# Fitting an antibody to a helix-turn-helix regulator

The surface this antibody Fv covers is a run of short helices and loops, with exposed backbone and polar side chains beside a hydrophobic ridge. It belongs to a helix-turn-helix transcriptional regulator from Cyanobacteriota. All structures and binding changes here are computed, not measured.

Target: MSLTMPKANPPAADISELVRELRASCGLTQEQFAAKLGVTLVTVNRWENDRAKPMPLALRQLNALALEMSQFGSEADREIAHRLLTQYFPKNL

Starting design: VH: EVQLVESGGGLVQPDGSLRLSCAVSGYKFNAIGFVNWIRQTPGKGLEWVASVNLGRDKDYNPSVKGRITISRDGSKNTFYLQMNSLRAEDTAVYYCAKLDDDENGDEYLVWGQGTLVTVSS VL: DIQLTQSPSSLSASVGDRVTITCRASKSINWLGMDALNWYQQKPGRAPKLLIYAADELESGVPSRFSGSGSGTHFTLTISSLQPEDFATYYCQQELYPYLTFGQGTKVEIK

Backbone model:
């Protein structure tokens, strides 16, 4: 199924998907992604497996990374980053 | 473990300038992440001043925009708060703060001990 | 911008008392099912210490007598049995919008 125009939805369970999709768009392993964010591998693993929710400050770091990818990634990766921004970070998009 | 040390505070005349430093040590990787400057006055409590994320995106409290600039030493783990056109209301203890985590994946906010800025009339 | 209003501004209580502090946000800070509301403890001459994040998540190493609750615009911090070391000022803080804003603080004095 192709991408459709998403409605803004606030589902808490999707944060693990946000982290996985953002990491995939960066082309990074969990260990590399953790290093990029300045957190441990254990932390990224817990986020992606729904075993922990990021603190609000960590969410702001993920927001900043998505903004960076929306500007500097490949065309395909920028499209994914824009969708993630719209879906998870609706302010100022 | 992550440690933050502020410095550069002191007594300054109104309309003067001062540069505060935040030295970050003990972080686990090359990226430092999200660093904030927060100030506290005896009567007003805590007030966010500025932040920088991943060393690039900068945000400022509207009350200080145009007078205060946050920056990072490009090759070092030191963050700066350049404060210009200082006013009596800028008198405060200035803290820097940063997100960290531990080996169990528990997140927490690390604060420095603060540096006092006094804008004397 | 979001204003956070704490109540009360100060209180005095005895060791063992249950203490409740409220924080009211001028707009909802619920986002993606998370409330971006933190609670901090600050003792004189020290930097603030995080107690509660995401409204109700206890920070590691914080005693279980502390708890947070609420959603949207109304939040509470509860100390179930006040201890002498709980003499401090408590702040709520929001992180949903680009600006971090703090409540004005609640000073808890031990009788």
């Amino acid at each position: 199924m192709s991408l459709t125009m998403p409605k803004a939805n606030p589902p808490a369970a999707d944060i693990s998907e946000l982290v996985r999709e953002l990491r995939a768009s960066c082309g990074l392993t969990q260990e590399q992604f953790a290093a990029k964010l300045g957190v441990t591998l254990v932390t990224v693993n817990r986020w992606e497996n729904d075993r922990a929710k990021p603190m609000p400050l960590a969410l702001r770091q993920l927001n900043a990374l998505a903004l960076e990818m929306s500007q500097f990634g490949s065309e395909a990766d920028r499209e994914i980053a824009h969708r993630l921004l719209t879906q998870y970070f609706p302010k100022n998009l | 473990e992550v440690q933050l040390v502020e410095s550069g505070g002191g007594l300054v005349q109104p309309d003067g300038s001062l540069r505060l430093s935040c030295a970050v040590s003990g972080y686990k990787f090359n990226a430092i992440g999200f660093v904030n400057w927060i100030r506290q006055t005896p009567g007003k409590g805590l007030e966010w001043v500025a932040s920088v994320n991943l060393g690039r995106d900068k945000d400022y409290n509207p009350s200080v925009k145009g007078r205060i600039t946050i920056s990072r030493d490009g090759s070092k783990n030191t963050f700066y708060l350049q404060m210009n056109s200082l006013r009596a209301e800028d008198t405060a203890v200035y803290y820097c703060a940063k997100l960290d985590d531990d080996e169990n994946g528990d997140e927490y906010l690390v604060w420095g001990q603060g540096t006092l800025v006094t804008v004397s009339s | 911008d979001i204003q956070l209003t704490q109540s009360p501004s100060s209180l005095s209580a005895s060791v063992g008392d249950r203490v409740t502090i409220t924080c009211r946000a001028s707009k909802s800070i619920n986002w993606l099912g998370m409330d971006a509301l933190n609670w901090y403890q600050q003792k004189p001459g020290r930097a603030p210490k995080l107690l509660i994040y995401a409204a109700d998540e206890l920070e590691s190493g914080v005693p279980s007598r502390f708890s947070g609750s609420g959603s949207g615009t109304h939040f509470t911090l509860t100390i179930s049995s006040l201890q002498p070391e709980d003499f401090a000022t408590y702040y709520c803080q929001q992180e949903l919008y680009p600006y971090l804003t703090f409540g004005q603080g609640t000073k808890v004095e031990i009788k």

Binder residues are marked HC (heavy chain) or LC (light chain) and numbered sequentially along each chain; unmarked residues are the target's. Each mutant is compared with its parent, the best design so far.

## 1. HC 33 and 109

What follows from G to R at HC position 33 and L to D at HC position 109?

Predicted binding is weaker. In the parent, HC G33 grazes L37 and Q61, and HC L109 grazes L57. The mutant cannot be placed reliably, but charges may suit these leucine neighbours poorly.

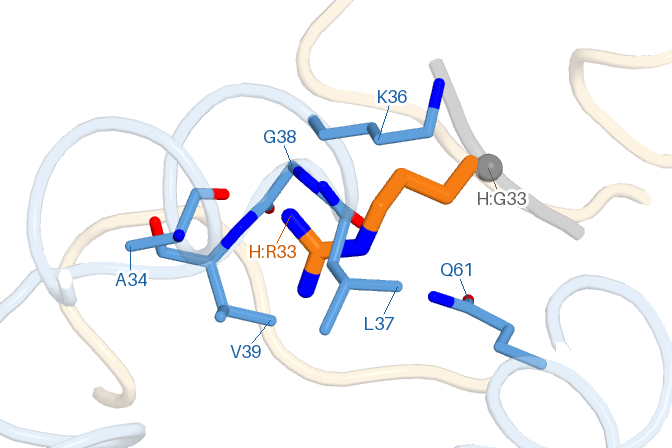
HC G to R at position 33, overlaid on the parent's pose near L37 and Q61, with the old residue gray, the new orange and the target blue. Each close-up shows one of several predicted models, with close polar atoms joined by dashes; some don't hold up in repeat predictions, and the text doesn't count them.

## 2. HC 34 and 105

How does F to L at HC position 34 fare with G to T at HC position 105?

The pair is predicted to be deleterious. HC F34 lies against R60 and Q61, while the HC G105 backbone hydrogen-bonds to T43. The new arrangement is uncertain; losing the ring or crowding that backbone could be responsible.

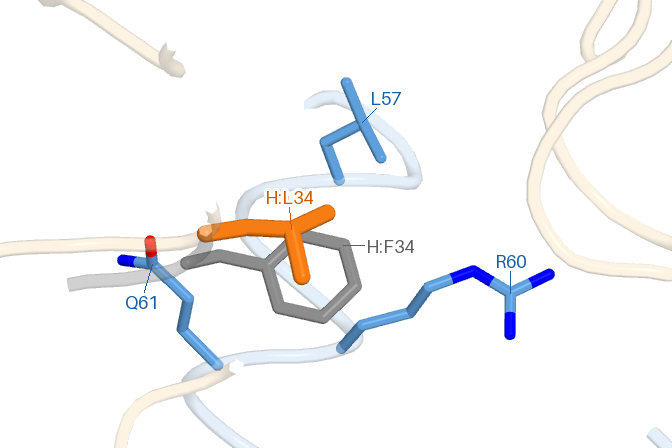
HC F to L at position 34, beside L57, R60 and Q61.

## 3. HC 106 and LC 32

What about D to W at HC position 106 with L to I at LC position 32?

Computed binding goes down. Tryptophan cannot keep the salt bridge from HC D106 to R46, and isoleucine reshapes a side chain resting on Y88. With no dependable structure, either could matter.

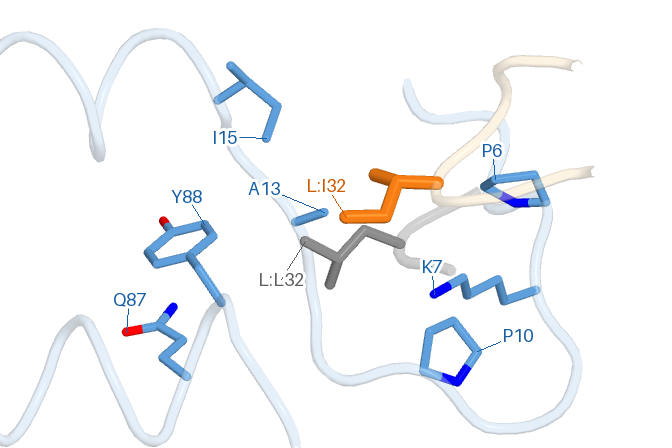
LC L to I at position 32, near I15 and Y88.

## 4. HC 33 and LC 98

What comes of G to L at HC position 33 and P to Q at LC position 98?

The change is predicted to be neutral, and the parent stays. HC L33 finds no lasting partner. LC Q98 keeps proline's hydrogen bond to R60, which uses the backbone and so plausibly tolerates another side chain.

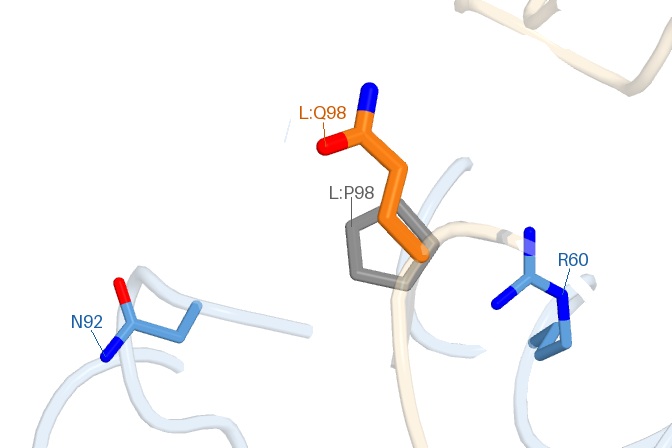
LC P to Q at position 98, with R60 and N92.

## 5. HC 99 and LC 95

How do L to F at HC position 99 and E to R at LC position 95 perform?

This mutant is predicted to bind worse. HC L99 covers the ridge at M55, L57 and A58; LC E95 meets P56 and L57 and hydrogen-bonds to the L57 backbone. The new contacts are unresolved, though extra bulk or reversed charge may spoil this fit.

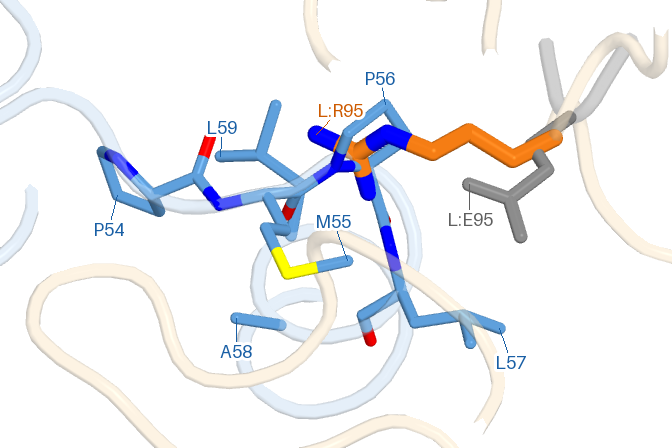
LC E to R at position 95, overlaid on the parent's pose by P56 and L57.

## 6. HC 57 and LC 53, 97 and 98

What results from D to N at HC position 57, plus LC substitutions Y to I at position 53, Y to N at 97 and P to R at 98?

Predicted binding is about the same, so none is kept. HC N57 gains a hydrogen bond to the A64 backbone, and HC L54 reaches K36, but LC R98 loses the backbone bond to R60. LC I53 still covers M55, and LC N97 remains peripheral. Gains and losses may cancel.

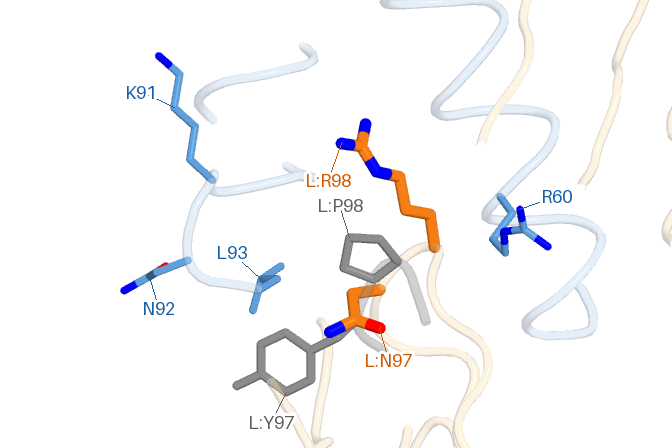
LC Y to N at position 97 and P to R at 98, near R60 and L93.

## 7. HC 105 and 109

What happens with G to R at HC position 105 and L to V at HC position 109?

By the model, the mutant is less likely to bind, and its position is unclear. Arginine may crowd the CDR-H3 backbone where it bonds to T43, while valine shortens a side chain that only just reaches L57.

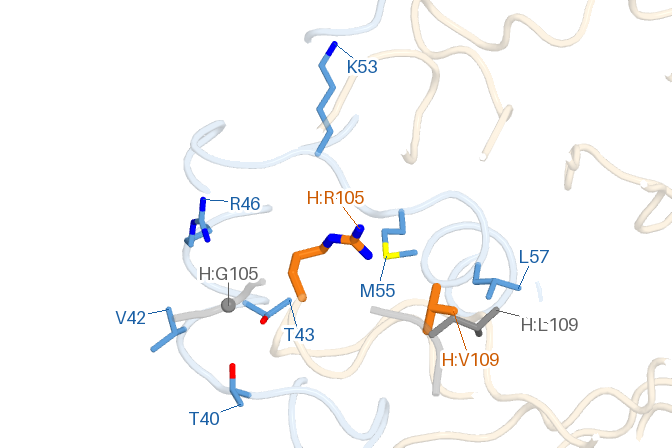
HC G to R at position 105 and L to V at 109, overlaid on the parent's pose near T43, R46 and L57.

## 8. HC 104 and 105

And N to K at HC position 104 with G to P at HC position 105?

Computed binding falls. The parent's backbone here hydrogen-bonds to R46 and T43. No trustworthy pose emerges, but proline could distort the loop, and lysine could repel R46.

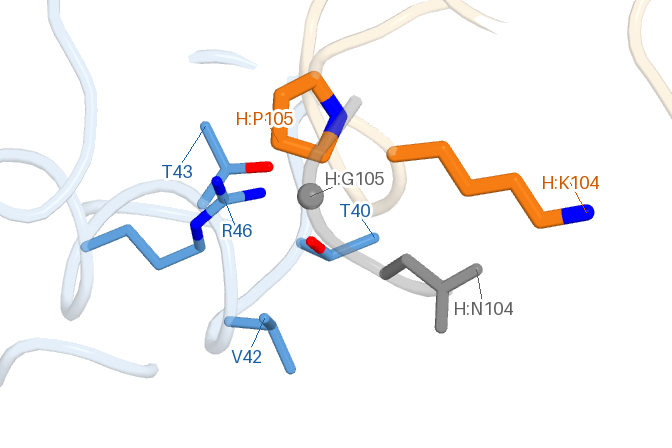
HC N to K at position 104 and G to P at 105, overlaid on the parent's pose by T43 and R46.

## 9. HC 32 and 54

What is the effect of I to G at HC position 32 and L to F at HC position 54?

Predicted binding is stronger, and this mutant becomes the parent. HC L54 in CDR-H2 only skims E68, whereas phenylalanine settles against K36, L37, Q61, A64 and L65. HC G32 lightly meets A35 through G38, where isoleucine had no steady contact.

The ring plausibly fills a largely hydrophobic patch, though glycine may contribute. Meanwhile, HC D106 loses its salt bridge to R46, and HC L99 leaves M55 and A58.

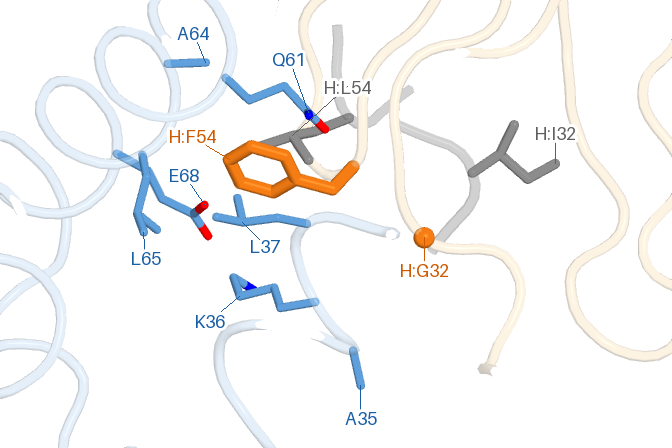
HC I to G at position 32 and L to F at 54, with K36, L37, A64 and L65.

## 10. HC 28 and LC 96

Where do K to P at HC position 28 and L to H at LC position 96 lead?

They are predicted to be deleterious. In the parent, HC K28 leans on T40 and LC L96 brushes R60. Proline might strain CDR-H1, but without a reliable structure the cause stays open.

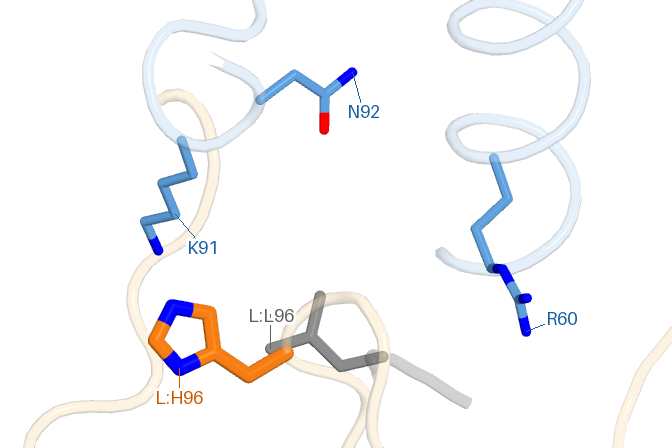
LC L to H at position 96, near R60, K91 and N92.

## 11. HC 34 and 101

How does F to N at HC position 34 fare with D to K at HC position 101?

Predicted binding is far weaker. HC F34 contacts L57 and Q61, while HC D101 hydrogen-bonds to T40, its backbone and T43. Although the mutant's pose is uncertain, lysine's side chain cannot accept hydrogen bonds and asparagine lacks the ring, so both anchors may fail.

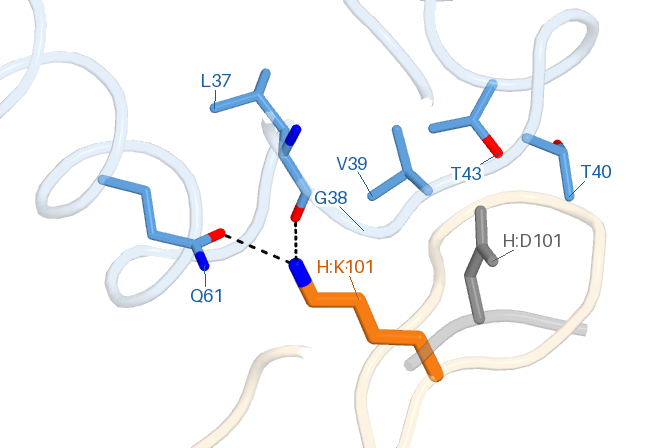
HC D to K at position 101, beside V39, T40 and T43.

## 12. LC 95 and 97

What do E to D at LC position 95 and Y to D at LC position 97 do?

Computed binding goes up, and both carry forward. The shorter LC D95 keeps P56 but releases L57, and LC D97 drops tyrosine's faint contacts with R60 and N92.

These local losses do not explain the gain, which may reflect a shift across the interface. HC D106 regains R46, HC L99 regains A58 and HC F34 trades L57 for A64, although HC F54 loses L37 and Q61.

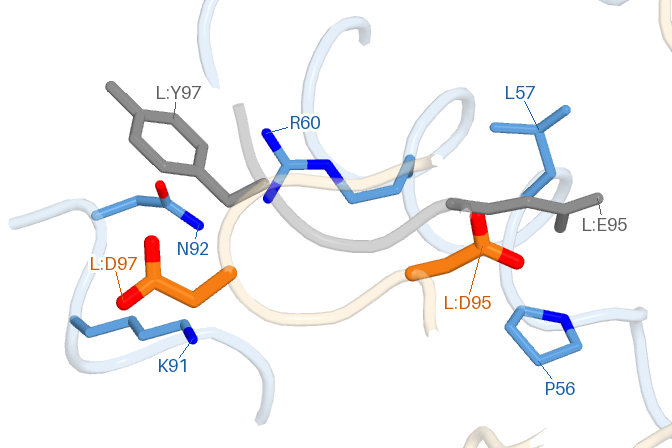
LC E to D at position 95 and Y to D at 97, near P56, L57 and R60.

## 13. HC 100 and 109

What follows from D to T at HC position 100 and L to I at HC position 109?

The pair is predicted to be beneficial and joins the parent. Both contacts stay light: HC T100 adds V39 to G38, and HC I109 adds M55 to L57. The benefit may be indirect, since HC F34 recovers L57 and R60, and HC F54 recovers L37.

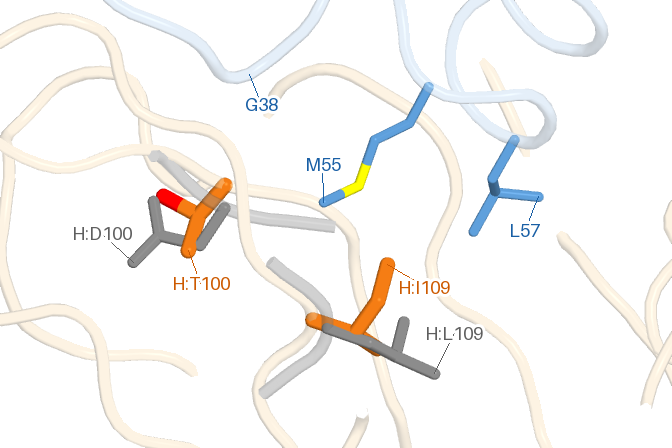
HC D to T at position 100 and L to I at 109, with G38, M55 and L57.

## 14. LC 32 and 99

What about L to D at LC position 32 with Y to W at LC position 99?

The mutant is predicted to bind worse. LC L32 nestles among I15, L59 and Y88, whereas aspartate merely skirts Q87, Y88 and P90, probably because burying a charge is costly. LC W99 keeps R60 and, like HC L99, gains L57, but HC F34 loses both and HC F54 loses K36.

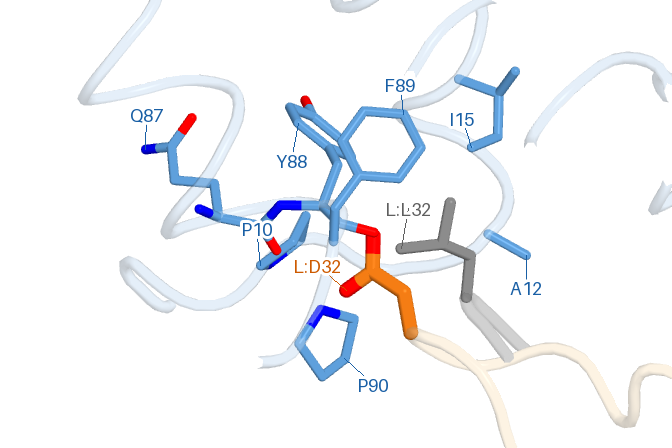
LC L to D at position 32, near I15, Q87, Y88 and P90.

## 15. HC 102 and LC 38

How do D to Y at HC position 102 and N to P at LC position 38 perform?

Computed binding drops sharply. HC D102 only grazes T40, as LC N38 does P56, and the mutant has no clear placement, so contacts cannot explain the loss. Proline might disturb the backbone at the end of CDR-L1.

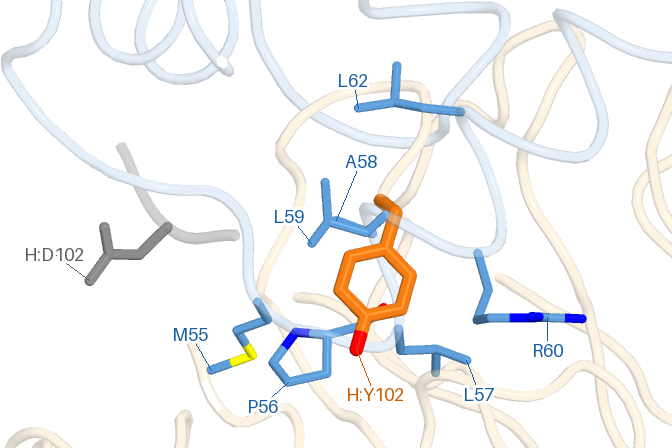
HC D to Y at position 102, overlaid on the parent's pose, with M55 through R60 drawn.

## 16. HC 28 and 101, LC 34 and 96

What results from HC substitutions K to T at position 28 and D to S at 101, with LC substitutions M to I at position 34 and L to Y at 96?

This mutant is predicted to bind better, and all four are kept. HC S101 preserves aspartate's hydrogen bonds to T40 and T43, suggesting that they need no charge. LC Y96 retains the backbone bond to R60 and exchanges L93 for packing and a backbone bond with K91. LC I34 moves from P56 and L59 to I15, while HC T28, like the parent's lysine, makes no lasting contact.

Elsewhere, HC T100 bonds to the G38 backbone, the HC D102 backbone bonds to T40, and L57 passes from HC F34 to HC L99. No single substitution can be credited.

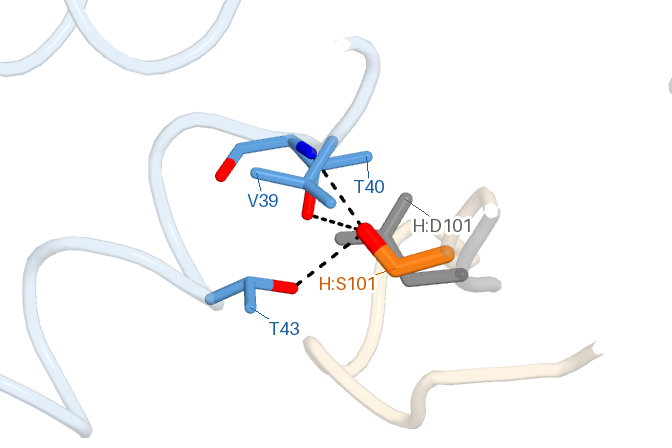
HC D to S at position 101, beside V39, T40 and T43.

## What this target wants from a binder

Mutant 16 is the best overall, with predicted binding far stronger than the starting design's.

Final design: VH: EVQLVESGGGLVQPDGSLRLSCAVSGYTFNAGGFVNWIRQTPGKGLEWVASVNFGRDKDYNPSVKGRITISRDGSKNTFYLQMNSLRAEDTAVYYCAKLTSDENGDEYIVWGQGTLVTVSS VL: DIQLTQSPSSLSASVGDRVTITCRASKSINWLGIDALNWYQQKPGRAPKLLIYAADELESGVPSRFSGSGSGTHFTLTISSLQPEDFATYYCQQDYDPYLTFGQGTKVEIK

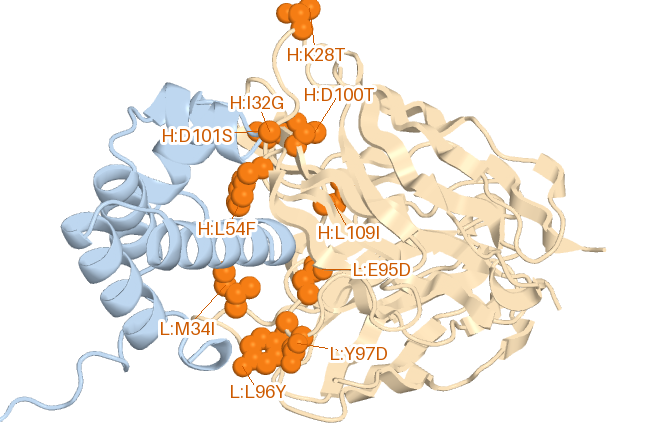
The whole final complex, with the target pale blue, the binder pale orange and side chains changed from the start as orange spheres.

The predictions favor a polar CDR-H3 along G38 to W47: small hydrogen-bonding side chains at HC 100 and 101, glycine at HC 105, aspartate at HC 106 facing R46, and HC E107 bonding to W47 and the M55 backbone.

Around it, they favor hydrophobic cover. Aromatic HC F34 and HC F54 lie along R60 to L65, with HC F54 also reaching K36 and L37. HC L99 covers the M55 to A58 ridge, while LC W31, LC L32 and LC I34 share the patch around I15, L59, Y88 and F89. In CDR-L3, the short acid LC D95 bonds to the L57 backbone in the final model, and LC Y96 holds R60 and K91.

The predictions disfavor mutants that replace HC G105 or HC F34, put positive charge at HC 101 or LC 95, put an acid at LC 32, or add proline to the binding loops. Because substitutions always come in groups, each of these preferences is an inference.